The target, a putative Gcn5-related N-acetyltransferase from Brochothrix: MSEWQVKKLEEMTARELFAILYTRSEVFVVEQECVFQEPTIEDLTCLHVFKVDEKQDLVAYARIIDNEEYITFGRVITASKYRGTGEGQKLLTTVMAEINKRYPNRPVKIQAQAYLEKFYGSFGFKSVSDYYLEDDIKHIDMAK

The starting design, a minibinder of 63 residues: MRKVFTFYSDPRLARRASPEERAMYRESLEEAKRALDSEDADFDLKVDADRESGSLWITLYLR

The predicted pose of the binder on its target:
């Protein structure tokens, strides 16, 4: 099994970047019927956190963004064939470890899809808003 | 060098895809993936951005 990677865009191989964008497009644009907003300008400056399998297909992914006032992460996905295998837990453990190492004492805020509220809660996030719709998908803001 | 696929977004033009558009997009993604899964494939990336619009192109090229 490959190791978790934390890379800026310019540090990735073409295969790594394709695996990320292929999977993000499949999950968000095709499966979730979100607007066509892949890629986004934040991809140029964020930290991409990901793991690939032996075939160079994506296992799981998130991106960490440093906003002036807080740290956030998003585009959290586990590829369909790896769902229910614990890879999502390992992803978030890695994301939180990187945030704690690079950005100690910084507030962390996320816009979570509501069905993942308990998952993020298990990492210490607390809900800080009412539920709302974005792209017809229910969300809640959470903070740590 | 042969262009394989372009990931493109323009937040000013962002809209939900119709079911037909999603099916066509999925087909194009799968075709690109098959082309890149060749073990002999050698390919590059080109990133172009327009900061004013927020538009972004990431293009994959096969040799």
């Amino acid at each position: 099994m490959s190791e978790w990677q934390v890379k800026k865009l310019e540090e990735m191989t073409a295969r790594e970047l394709f695996a990320i964008l292929y999977t993000r497009s499949e999950v968000f644009v095709v499966e979730q019927e979100c607007v066509f907003q892949e890629p986004t300008i934040e991809d140029l400056t964020c930290l991409h956190v990901f793991k690939v399998d032996e075939k160079q297909d994506l296992v799981a992914y998130a991106r960490i963004i440093d906003n002036e006032e807080y740290i956030t992460f998003g585009r959290v996905i586990t590829a369909s064939k790896y769902r229910g295998t614990g890879e999502g837990q390992k992803l978030l453990t890695t994301v939180m470890a990187e945030i704690n190492k690079r950005y100690p004492n910084r507030p962390v805020k996320i816009q979570a899809q509501a069905y993942l509220e308990k998952f993020y809660g298990s990492f210490g996030f607390k809900s800080v808003s009412d539920y709302y719709l974005e792209d017809d998908i229910k969300h809640i803001d959470m903070a740590k | 060098m042969r262009k394989v696929f372009t990931f493109y977004s323009d937040p000013r033009l962002a809209r939900r895809a119709s079911p037909e558009e999603r099916a066509m997009y999925r087909e194009s993604l799968e075709e690109a993936k098959r082309a890149l899964d060749s073990e002999d494939a050698d390919f590059d990336l080109k990133v172009d951005a327009d900061r004013e619009s927020g538009s972004l192109w990431i293009t994959l090229y096969l040799r």

The site spans a helical stretch of the target, with nonpolar and aromatic residues such as L17, F18, L21 and Y22 followed by acidic E26, and a loop running from E33 to T40. The binder faces it with a helix, three strands and a loop. All structures and effects here are computed, so each verdict comes from a predicted interface and not from an experiment. Every step begins from the working design, the best so far, and is compared with it.

What happens with S to A at position 55, in the binder's third strand?

The edit is predicted to be tolerated, with no real change in rank. Serine and alanine both only graze the target's I41, so the hydroxyl probably contributes little. A tie does not replace the working design, and S55 stays.

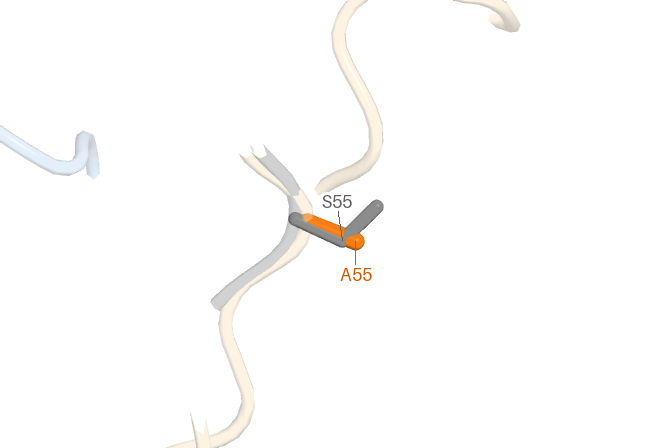
S to A at position 55, with the old side chain gray and the new one orange; target residues, blue in close-ups, are too distant to appear here. The close-ups each come from a single predicted structure, whose polar contacts are dashed; a bond that most other predictions lack is treated as absent in the text.

What about S to A at position 38, in a loop, with D to T at position 48, in the second strand?

The pair ranks about the same and is set aside. Neither position holds a lasting contact with the target before or after, which may be why removing a hydroxyl and a charge matters so little.

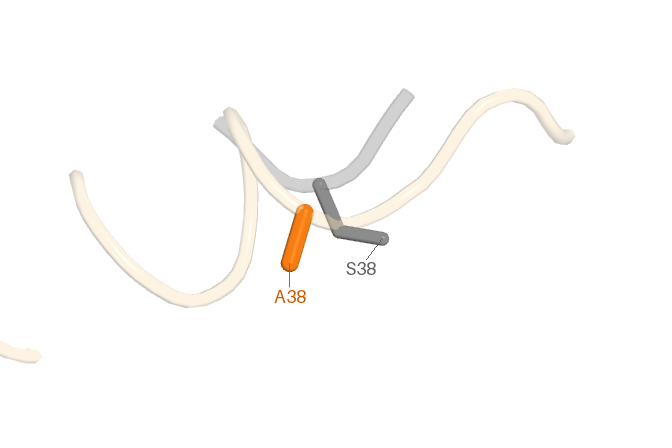
S to A at position 38, with no target residue near enough to draw.

How does the binder fare with R to F at loop position 15 and K to I at helix position 33?

It ranks far worse, and both edits are dropped. The binder's R15 makes a backbone hydrogen bond with the target's F36, whereas phenylalanine only brushes the target's V35. The binder's K33 lies against the target's F18 and Y22 and forms a salt bridge with D57; isoleucine, shorter and uncharged, keeps only F18. Either loss could matter, and this step cannot separate them.

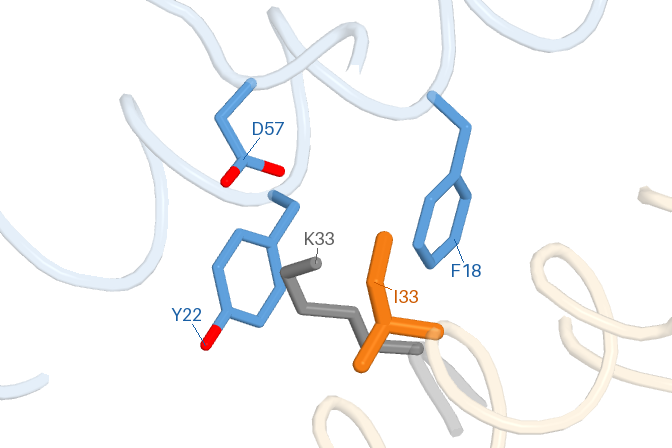
K to I at position 33, beside the target's F18, Y22 and D57.

What follows from A to E at position 32, in the helix?

This edit is predicted to weaken binding, so A32 stays. Both residues rest on the target's F18, but glutamate brings a charge beside the aromatic ring, probably at a cost in lost contact with water. Binder contacts with the target's F36 and Q37 also disappear.

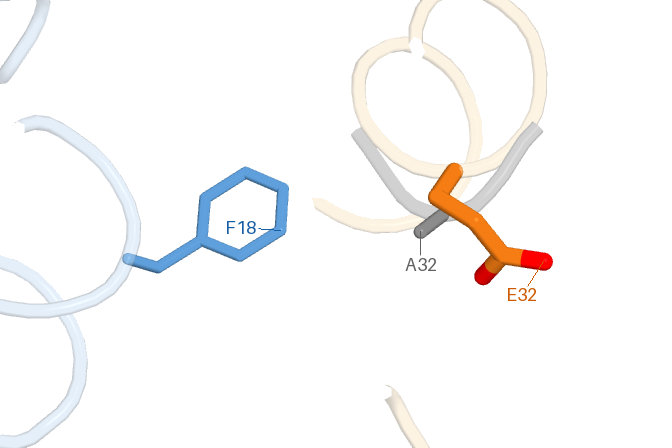
A to E at position 32, beside the target's F18.

What is the effect of R to K at helix position 22 with A to M at position 49, in the second strand?

Together they are expected to make little difference, and neither is kept. Lysine preserves the salt bridge to the target's E33 but gives up packing on its V30. Methionine settles against the target's I41 and L44, which alanine hardly reaches. Gains and losses may cancel, or each may be small.

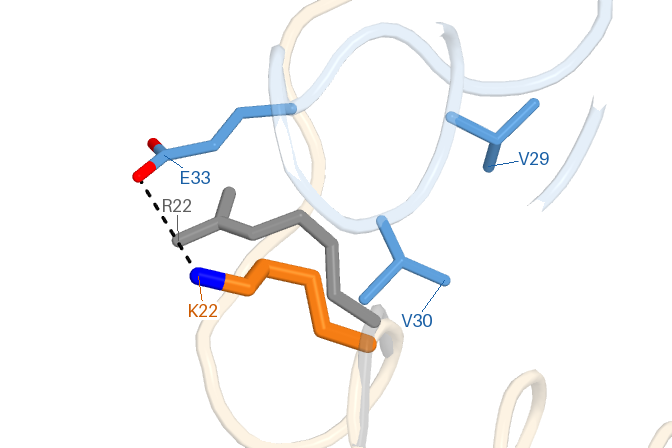
R to K at position 22, with the target's V29, V30 and E33.

And F to M at position 7, in the first strand?

The edit is predicted to be damaging, and F7 is retained. Its ring touches the target's F18, L21, Y22 and P39, spanning the helical and loop parts of the site. Methionine keeps L21 and P39 but loses the aromatic partners, suggesting that the broad ring offers something a flexible nonpolar chain cannot.

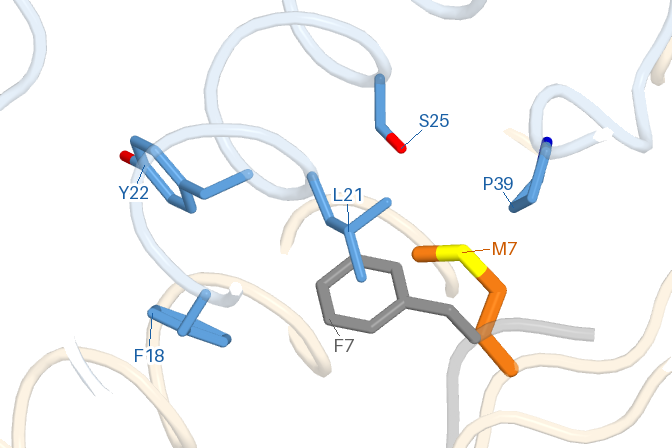
F to M at position 7, among the target's F18, L21, Y22, S25 and P39.

How does I to E at position 58, in the third strand, compare?

It ranks far worse and is discarded. Isoleucine sits against the target's nonpolar L21 and P39. With glutamate, the binder cannot be placed reliably, so there are no new contacts to read. The cost of burying a charge on that surface is a likely cause.

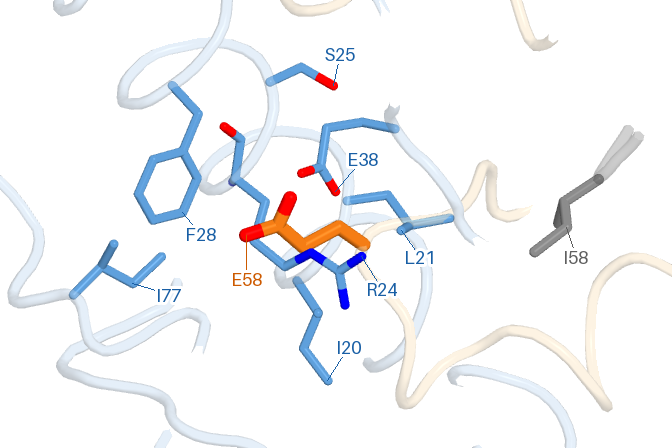
I to E at position 58, overlaid on the working design's pose, with target residues including L21, R24, S25 and E38.

What does K to E at position 33, in the helix, do?

It is expected to hurt, so K33 stays. Glutamate touches and hydrogen bonds to the target's Y22, but loses the packing on F18 and puts a negative charge near the target's D57. Turning a salt bridge into a repulsion plausibly contributes, although contacts along the target's loop shift too.

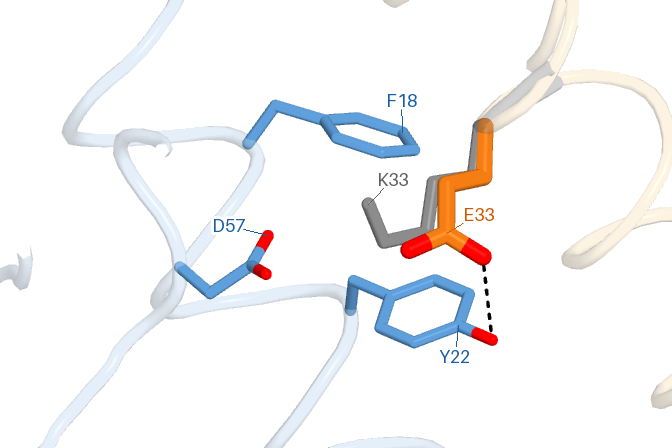
K to E at position 33, with the target's F18, Y22 and D57.

Where does Y to V at position 8, in the first strand, leave the design?

It ranks about level, and Y8 remains. Tyrosine only skims the target's E38 and P39, while valine meets its F36. Meanwhile, the backbone hydrogen bond from the binder's R15 moves from the target's F36 to V35. Contacts with this loop seem able to rearrange without net benefit.

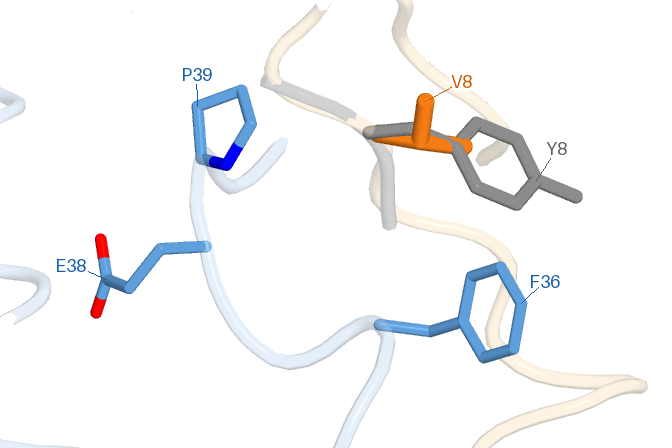
Y to V at position 8, near the target's F36, E38 and P39.

What if the edit is I to M at position 58, in the third strand?

Methionine is predicted to be tolerated but no improvement, so I58 stays. It preserves contact with the target's L21 and P39 and extends to L9 and L17. Set beside glutamate, this suggests that nonpolar character matters more here than exact shape or extra reach.

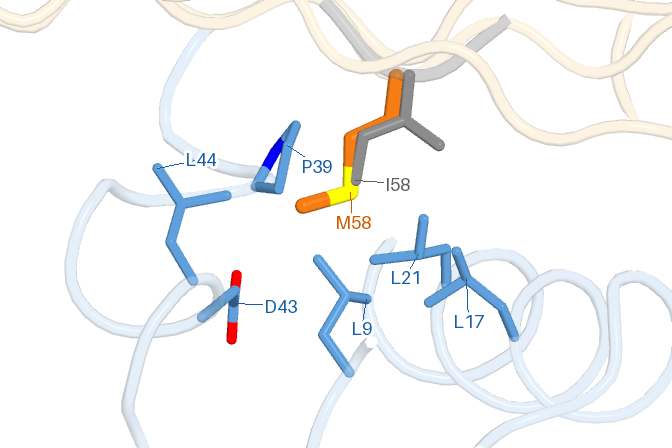
I to M at position 58, with target residues including L9, L17, L21 and P39.

What comes of pairing F to I at strand position 7 with K to I at helix position 33?

The combination is predicted to be severely damaging and is dropped. No dependable placement of the binder emerges. Both original residues lie against the target's F18 and Y22, so replacing them together may undermine that patch, but the share due to each is unknown.

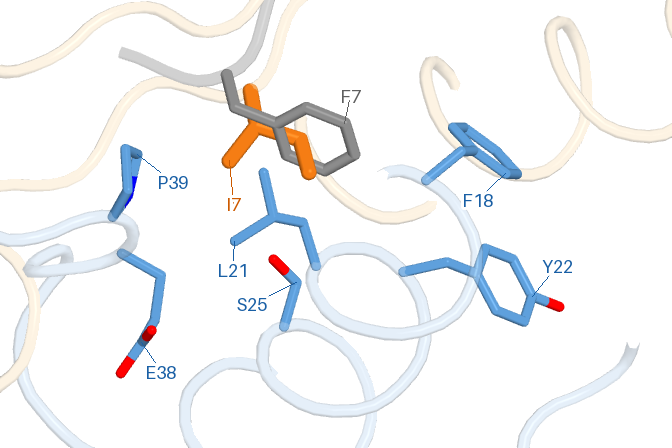
F to I at position 7, overlaid on the working design's pose, with target residues including F18, L21, Y22 and P39.

How does the design respond to L to Y at position 29, in the helix?

Its rank is essentially unchanged, and L29 is kept. Tyrosine holds leucine's contacts with the target's Y22 and S25 and adds E26 and V30, while contacts with the target's loop are reshuffled. There appears to be room for a larger residue, but no reward for filling it.

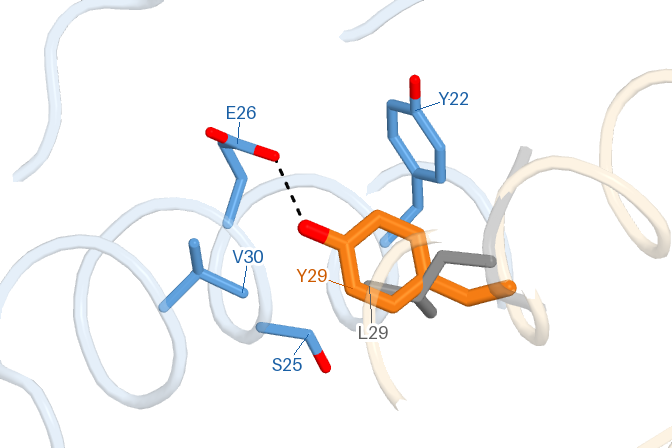
L to Y at position 29, with the target's Y22, S25, E26 and V30.

What results from E to R at helix position 30 with V to I at position 47, in the second strand?

The pair is predicted to be advantageous, and this variant becomes the working design. The binder's E30 touches and hydrogen bonds to the target's Y22 but sits near the negative E26. Arginine gives up Y22 and forms a salt bridge with E26. Isoleucine, a carbon larger than valine, turns a glancing contact with the target's L9 into real packing. Better charge pairing, closer packing or both could be responsible.

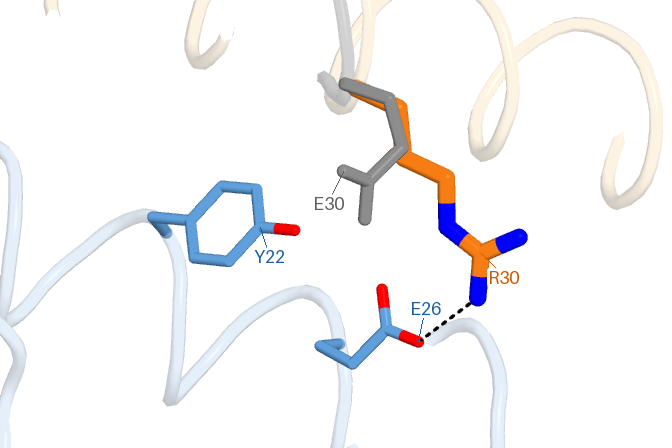
E to R at position 30, with the target's Y22 and E26.

What about F to S at position 7 and F to K at position 43, in the first and second strands?

These edits are predicted to weaken binding greatly, and neither is carried forward. Serine hydrogen bonds to the backbone of the target's E38 but loses the ring's packing. The binder's F43 rests on the target's A14, R15 and F18, whereas lysine scarcely reaches A14. Lost aromatic packing is a reasonable explanation, though it cannot be assigned to one position.

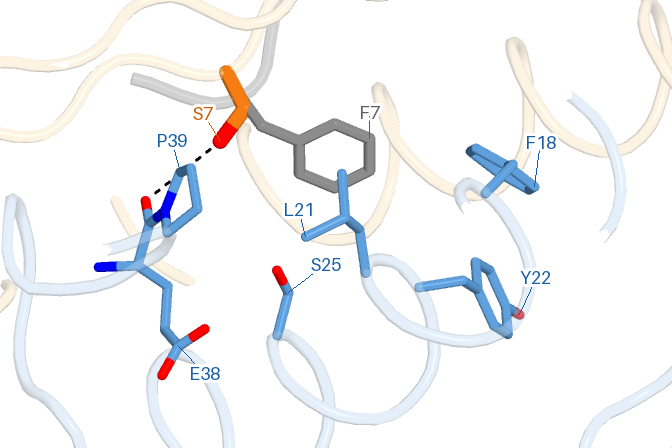
F to S at position 7, with target residues including F18, Y22, E38 and P39.

What happens with L to V at position 36, near the end of the helix?

Valine is expected to help, and it joins R30 and I47 in the working design. Like leucine, it touches the target's F18 and hydrogen bonds through its backbone to the target's R15, so its own contacts do not explain the gain. The binder's L45 now reaches F18 too, hinting that the shorter side chain lets neighbours settle closer.

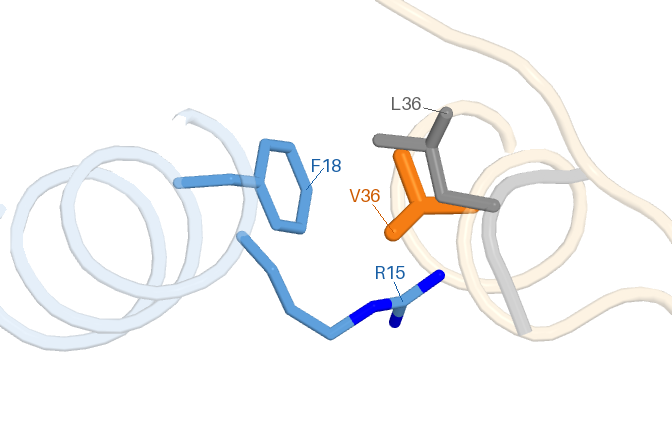
L to V at position 36, with the target's R15 and F18.

How do Y to F at strand position 8 and V to L at helix position 36 fare together?

They rank worse, so Y8 and V36 stay. Tyrosine by now lies against the target's F36, and phenylalanine does likewise. Leucine still touches the target's F18, but the hydrogen bond to the target's R15 goes, and the binder's F43 and L45 both lose F18. This fits the preference for valine just seen, although losing the tyrosine hydroxyl may also count.

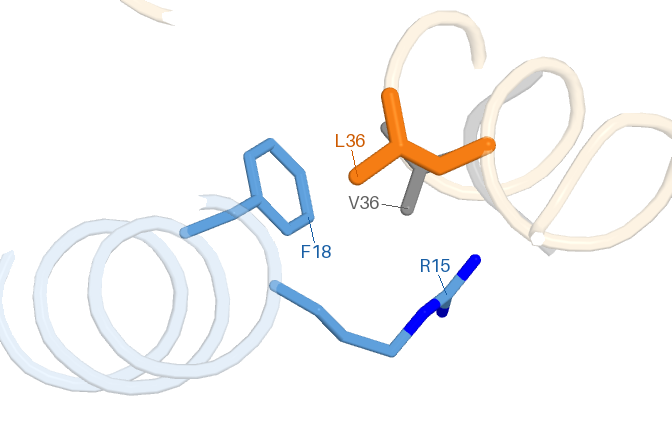
V to L at position 36, with the target's R15 and F18.

What does K to H at position 46, in the second strand, change?

The edit is predicted to be neutral and is not adopted. Neither residue makes a consistent contact with the target, which probably explains the indifference.

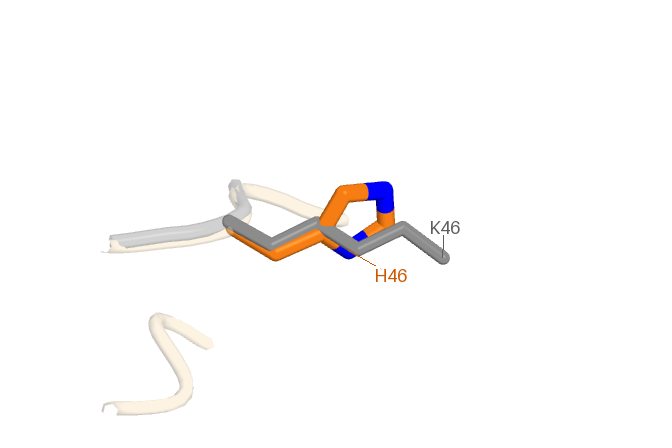
K to H at position 46, with no target residue close enough to show.

The best design overall carries E to R at position 30, L to V at position 36 and V to I at position 47. It ranks far better than the start, and its interface is predicted with confidence.

Its sequence: MRKVFTFYSDPRLARRASPEERAMYRESLREAKRAVDSEDADFDLKIDADRESGSLWITLYLR

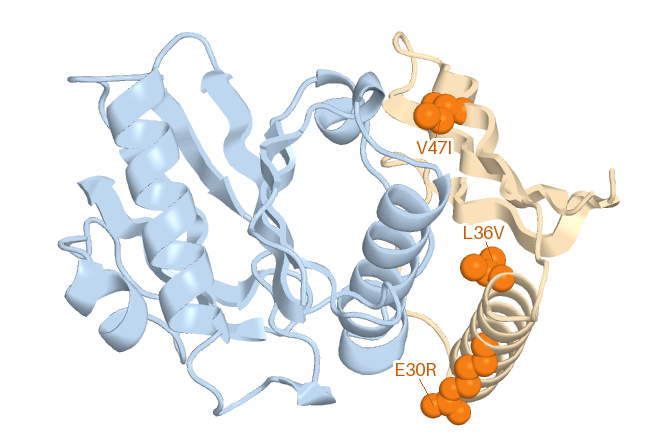
The whole final complex, with the target pale blue, the binder pale orange and the side chains that differ from the start as orange spheres.

The predictions favor a binder that covers the target's F18, L21, Y22 and P39 with closely fitting nonpolar groups. On the binder, that means phenylalanine at position 7, isoleucine or methionine at 58, and valine over leucine at 36, with A32, F43, L45 and L60 also gathered around the target's F18. Lysine suits position 33, where it both packs and pairs with the target's D57. Arginine at 30 and isoleucine at 47 are favored as a pair, though the arginine's salt bridge to the target's E26 is absent from the final model. The binder's R16 and R22 pair with the target's E33, and lysine appears acceptable at 22.

The predictions disfavor glutamate at binder positions 32, 33 and 58, and every tested variant that gives up the ring at 7. Extra reach at 29 or 58 brings no gain, nor do the edits at outlying positions 38, 46, 48 and 55. Above all, they favor a snug fit around the target's F18, with positive side chains facing the acidic residues that border the site.